Researcher: The histidine of the HPD motif, the signature of J domains, sits in a loop at this site. The target is the J domain of the uncharacterized Schizosaccharomyces pombe protein C3E7.11c.

Target sequence: DYYDILNISVDADGDTIKKSYRRLAILYHPDKNRENPEAAREKFQKLAEAYQVLSDPKLREKYDKLG

Starting antibody Fv, numbered sequentially along each chain: VH: EVQLVESGGGLVQPGGSLRLSCATSGFTLKIEEDSWVRQPPGKALEWLGFIQDFYGDETTEYSASVKGRFSISRDNSQSILYLQMNTLRAEDSATYYCARLDLETTELGYWGQGTSVTVSS VL: DIVMTQSPSSLAVSAGEKVTMSCKSSQSLLYSQFNINLLAWYQQKPGQSPKLLIYWASNRASGVPDRFTGSGSGTDFTLTINGVQAEDLAVYYCKQSYSLDTFGGGTKLELK

Modeller: That histidine is H29, just past the helix carrying target residues Y21 to Y28. All structures and binding effects here are computed and would need checking by experiment.

Researcher: Heavy-chain Q52, in CDR-H2, only grazes target L27 and N33. What does Q52→R do to binding?

Modeller: Improvement, as predicted. The arginine packs against L27 and hydrogen-bonds to its backbone and to N33. Its length probably lets it bridge helix and loop. This mutant becomes the template.

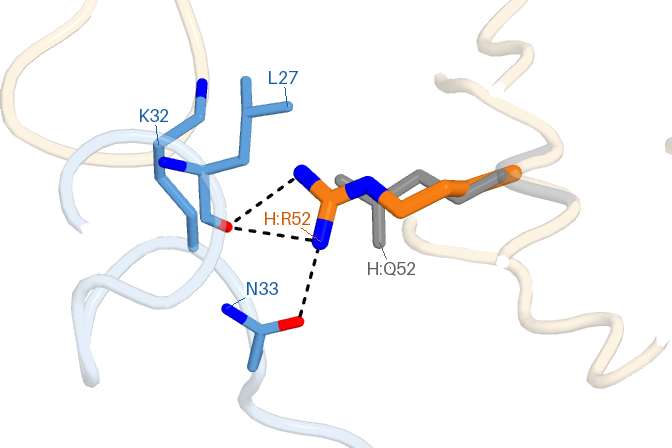
Heavy-chain Q52→R beside target L27, K32 and N33, with the old side chain gray, the new one orange and the target blue. Dashes in these pictures mark polar contacts in a single prediction; the text goes by what most predictions agree on, which may be fewer bonds.

Researcher: Heavy-chain E104, in CDR-H3, makes a salt bridge and a backbone hydrogen bond with target R23. Does E104→D damage binding?

Modeller: It doesn't; predicted binding is stable. The shorter acid keeps both interactions, so either length seems to serve. The template stays.

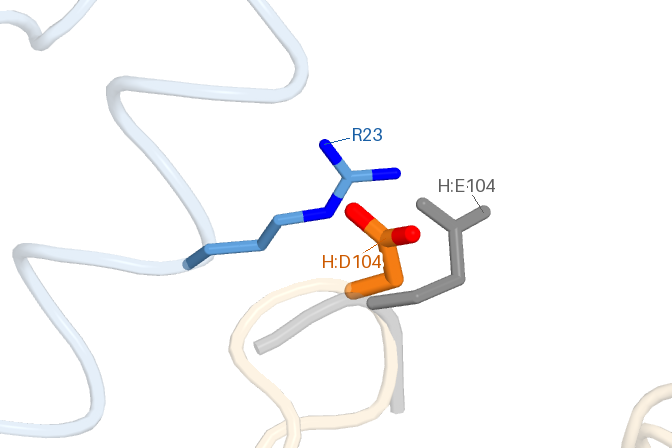
Heavy-chain E104→D beside target R23.

Researcher: Back to heavy-chain R52, which holds target L27 and N33. Would R52→T mature affinity?

Modeller: No, it sharply erodes predicted affinity. Threonine makes no lasting contact, probably for lack of reach, and nearby contacts rearrange.

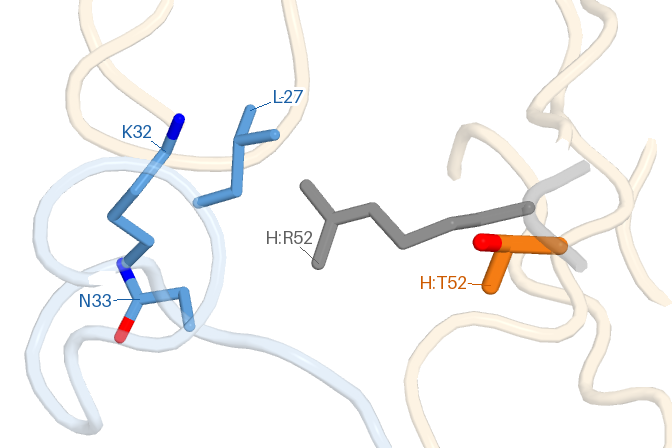
Heavy-chain R52→T with target L27, K32 and N33.

Researcher: Light-chain Y31, in CDR-L1, rests on target I26 and H29, and light-chain S99, in CDR-L3, on target D31. Is binding diminished with Y31→F and S99→N together?

Modeller: Yes, diminished in the model. Phenylalanine keeps the ring's packing, asparagine only brushes target D31 and R34, and some heavy-chain packing disappears. Neither edit can be blamed individually, and both are dropped.

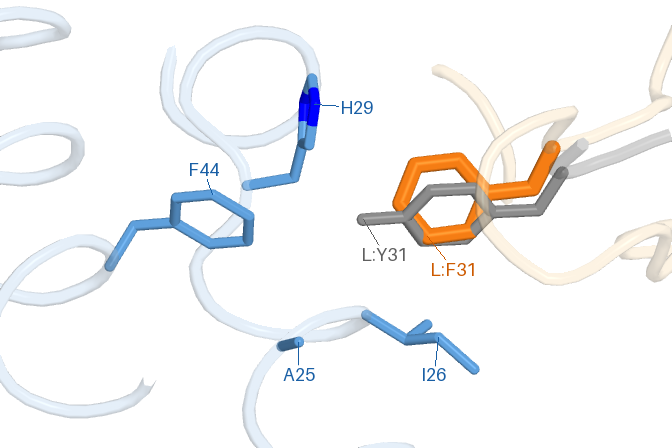
Light-chain Y31→F with target A25, I26, H29 and F44.

Researcher: Heavy-chain F50, in CDR-H2, hardly reaches target K32. Should I prioritize F50→N?

Modeller: No particular reason; predicted binding is about unchanged. Asparagine has no stable contact, but the ring apparently offered little. The template keeps F50.

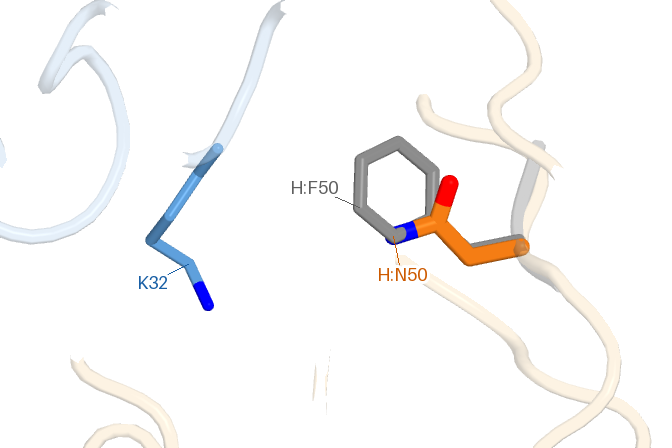
Heavy-chain F50→N near target K32.

Researcher: Light-chain L38, in CDR-L1, lies against target I26. What is the effect of L38→M?

Modeller: None, to judge by the prediction. Methionine covers I26 too, so either hydrophobic side chain seems adequate. Leucine stays.

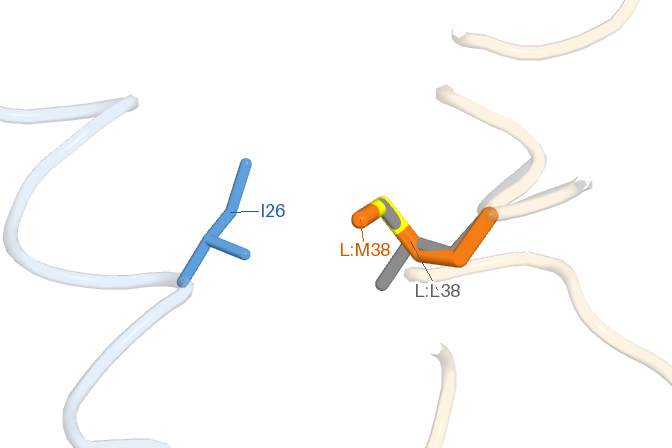
Light-chain L38→M against target I26.

Researcher: Does reversing the charge with heavy-chain R52→E, at the contact with target L27 and N33, damage binding?

Modeller: It does; predicted binding suffers badly. The antibody adopts a different pose, with the glutamate salt-bridged to target R22. Glutamate cannot donate arginine's hydrogen bonds, which may be why the original pose is lost.

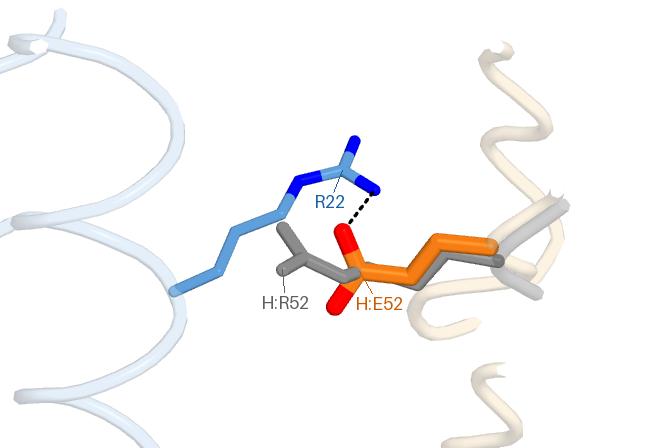
Heavy-chain R52→E with target R22, the old binder laid onto the new pose.

Researcher: Light-chain I36, in CDR-L1, leans on target R22. Is I36→V an affinity-maturing edit?

Modeller: No, modelled affinity stays flat. The smaller valine scarcely meets R22, suggesting this contact matters little. The template is unchanged.

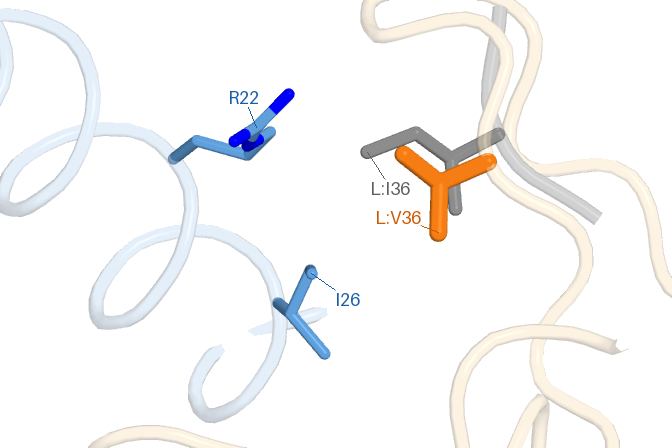
Light-chain I36→V near target R22 and I26.

Researcher: Light-chain D101, in CDR-L3, forms a salt bridge with target K32. Is binding diminished in the D101→L mutant?

Modeller: Yes, it is predicted to weaken. Leucine makes no consistent contact, and a new hydrogen bond from light-chain S99 to target R34 does not compensate. The lysine probably needs its acidic partner, so D101 stays.

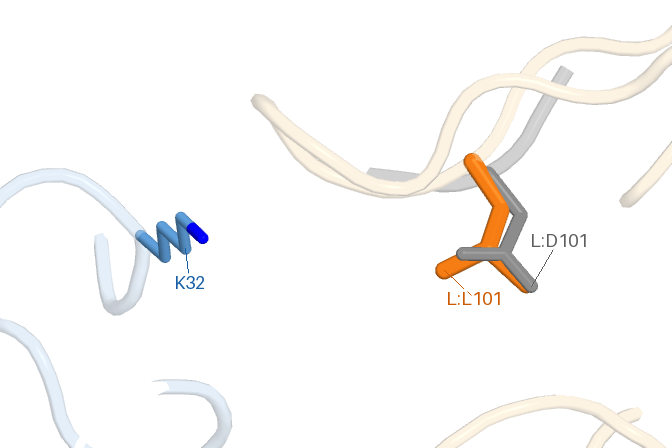
Light-chain D101→L near target K32.

Researcher: Heavy-chain T106, in CDR-H3, sits against target R23 and I26. Should I prioritize T106→P?

Modeller: No particular reason; computed binding is much the same. Proline packs on target L27 instead, while heavy-chain E104 loses its backbone bond to R23. The changes may roughly cancel, and threonine stays.

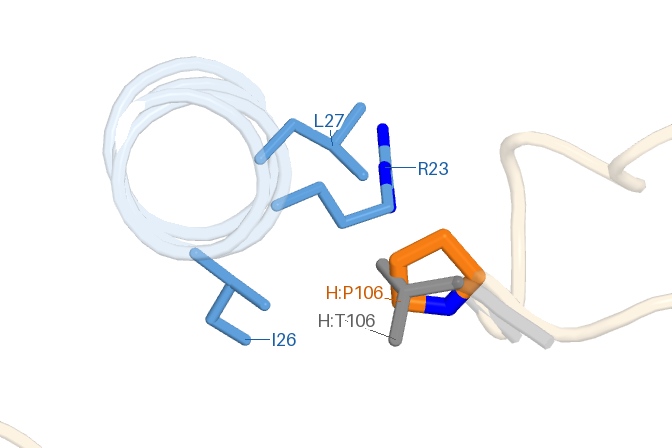
Heavy-chain T106→P with target R23, I26 and L27.

Researcher: Heavy-chain L101, also in CDR-H3, touches target L27. Give me a verdict on L101→Y.

Modeller: Decline, the model says. Tyrosine finds no steady partner. Heavy-chain R52 trades its bond to the L27 backbone for one to target K32, and heavy-chain K30 loses its salt bridge with target D4. The ring may be too bulky here, so leucine stays.

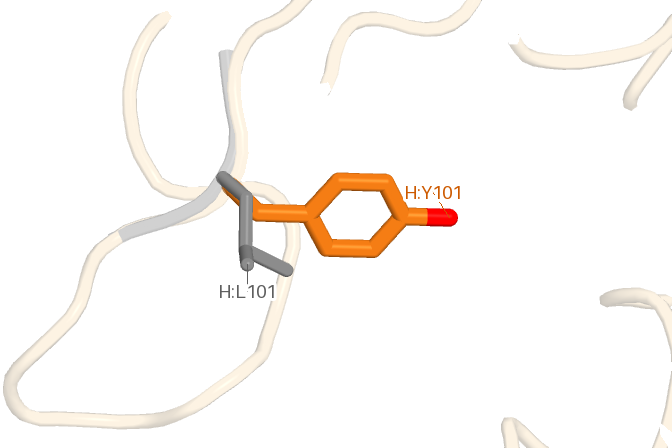
Heavy-chain L101→Y, the old binder laid onto the new pose, with no target residue close enough to draw.

Researcher: Light-chain S97, in CDR-L3, just skims target K32. Does S97→A damage binding?

Modeller: It doesn't; expected binding holds steady. Alanine skims K32 likewise, so the hydroxyl appears dispensable. With nothing gained, serine stays.

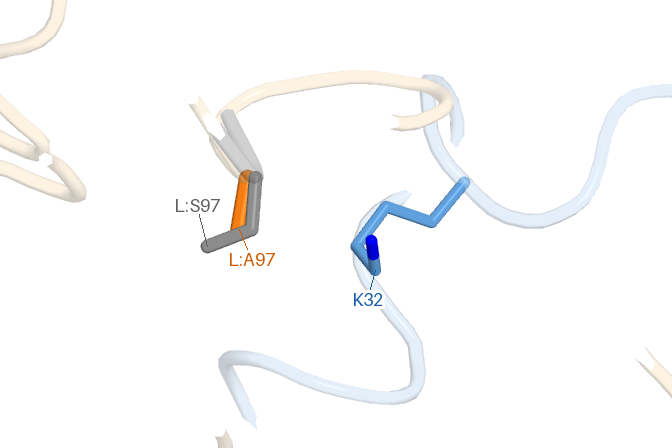
Light-chain S97→A near target K32.

Researcher: Light-chain F34, in CDR-L1, covers target Y21, R22 and A25. Would F34→S mature affinity?

Modeller: No, it erodes predicted affinity. Serine touches only R22, presumably being too small to span that face of the helix. The template keeps the ring.

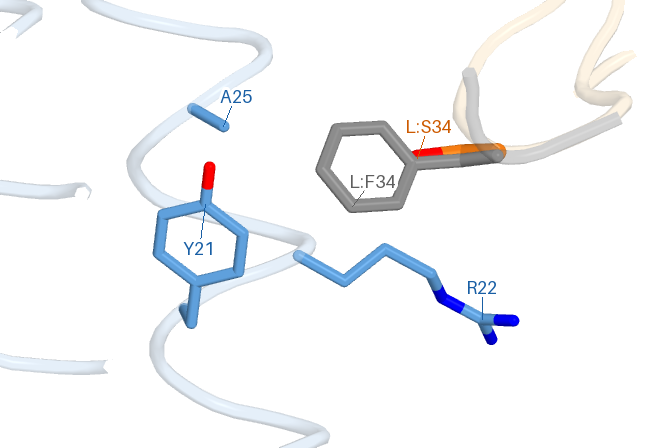
Light-chain F34→S with target Y21, R22 and A25.

Researcher: Is binding diminished when heavy-chain R52→P replaces the arginine that meets target L27 and N33?

Modeller: Yes, greatly diminished in the prediction. Proline holds no contact, the pose shifts, and packing on target K32 and R34 is lost elsewhere. Like threonine and glutamate, it lacks a long hydrogen-bond donor, the likely common cause. R52 stays.

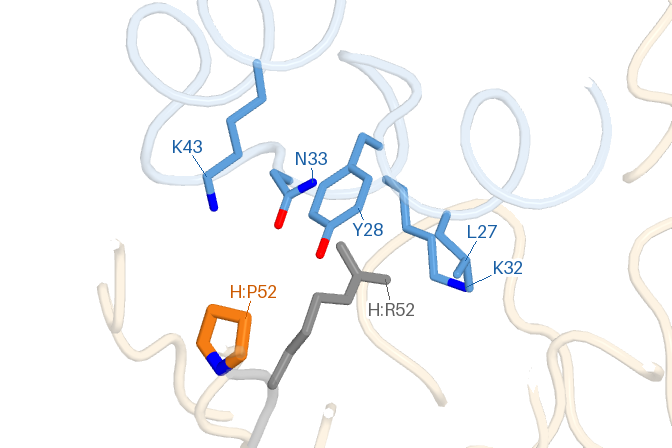
Heavy-chain R52→P with target L27, Y28, K32, N33 and K43.

Researcher: Heavy-chain Y55, in CDR-H2, hydrogen-bonds to the backbone of target D4 and I5. Should I prioritize Y55→G?

Modeller: Yes, prioritize it; predicted binding rises. Glycine itself makes no stable contact, but neighboring heavy-chain F54 now packs on target N7 and L24. Less bulk or a more flexible loop may let that ring settle in. This mutant is the new template.

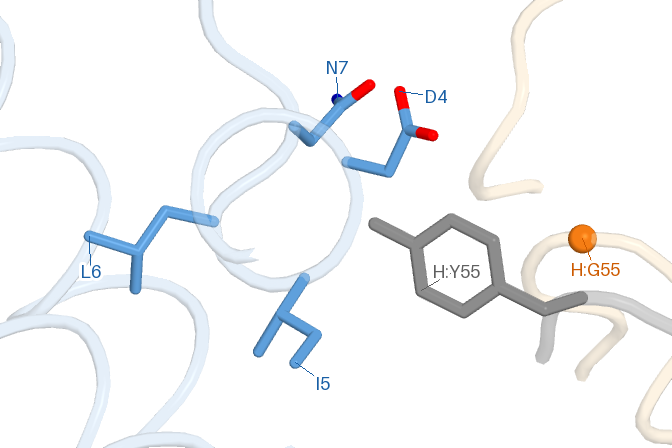
Heavy-chain Y55→G with target D4, I5, L6 and N7.

Researcher: Heavy-chain E104 pairs with target R23, and light-chain Y31 rests on target I26 and H29. What do E104→D and Y31→R do together?

Modeller: Improvement, by the prediction. The aspartate keeps the R23 salt bridge. The arginine gives up I26, stays on H29 and adds a salt bridge with target D31, the HPD aspartate. Since E104→D alone was neutral on the earlier template, that new charge pair is the likelier cause. Both edits enter the template.

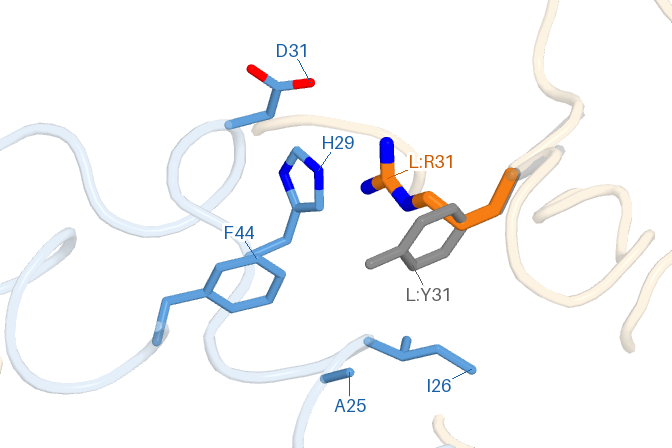
Light-chain Y31→R with target A25, I26, H29, D31 and F44.

Researcher: Heavy-chain F54 contacts target N7, L24 and Y28, while light-chain L100, in CDR-L3, contacts target K32 and R34. Does combining F54→L with L100→Y damage binding?

Modeller: It does; modelled binding suffers. The leucine retains only Y28. The tyrosine keeps both contacts and bonds to the R34 backbone, but light-chain S97 and S99 lose their backbone bonds to K32. Either edit could be responsible, and neither is kept.

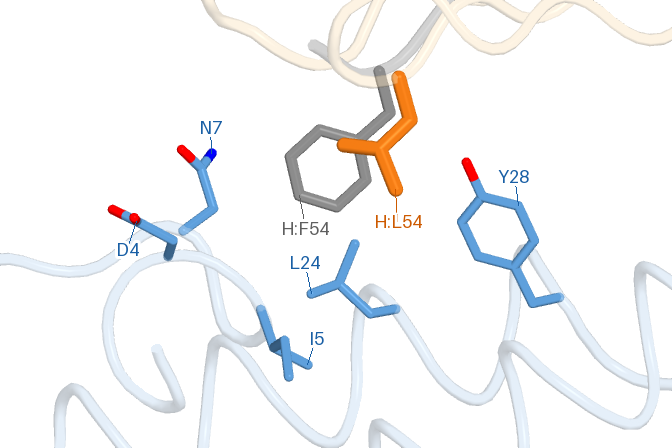
Heavy-chain F54→L with target D4, I5, N7, L24 and Y28.

Researcher: Which design is best overall?

Modeller: The one carrying heavy-chain Q52→R, Y55→G and E104→D with light-chain Y31→R. It is predicted to bind far better than the start, with a confidently modelled interface.

Final sequence: VH: EVQLVESGGGLVQPGGSLRLSCATSGFTLKIEEDSWVRQPPGKALEWLGFIRDFGGDETTEYSASVKGRFSISRDNSQSILYLQMNTLRAEDSATYYCARLDLDTTELGYWGQGTSVTVSS VL: DIVMTQSPSSLAVSAGEKVTMSCKSSQSLLRSQFNINLLAWYQQKPGQSPKLLIYWASNRASGVPDRFTGSGSGTDFTLTINGVQAEDLAVYYCKQSYSLDTFGGGTKLELK

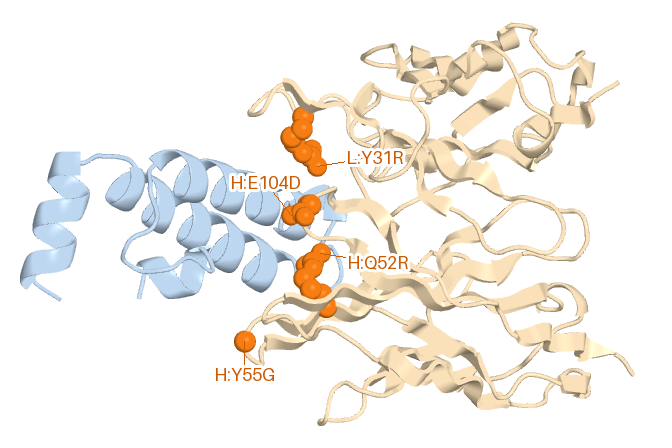
The final complex, with the target pale blue, the binder pale orange and side chains that differ from the start as orange spheres.

Researcher: What does this target want from a binder?

Modeller: The predictions favor, above all, arginine at heavy-chain 52, linking target L27 and N33. Along the helix they favor hydrophobic cover: leucine at heavy-chain 101 on L27, and phenylalanine at light-chain 34 across Y21, R22 and A25. Glycine at heavy-chain 55 is favored, apparently because it lets heavy-chain F54 reach target N7 and L24.

They also favor complementary charges: light-chain D101 for target K32, either acid at heavy-chain 104 for target R23, and probably light-chain R31 for target D31. Heavy-chain 50 and 106 and light-chain 36, 38 and 97 tolerate the edits tried. The predictions argue against a short or acidic residue at heavy-chain 52, a bulky ring at heavy-chain 101, a small residue at light-chain 34, and removing the charge at light-chain 101.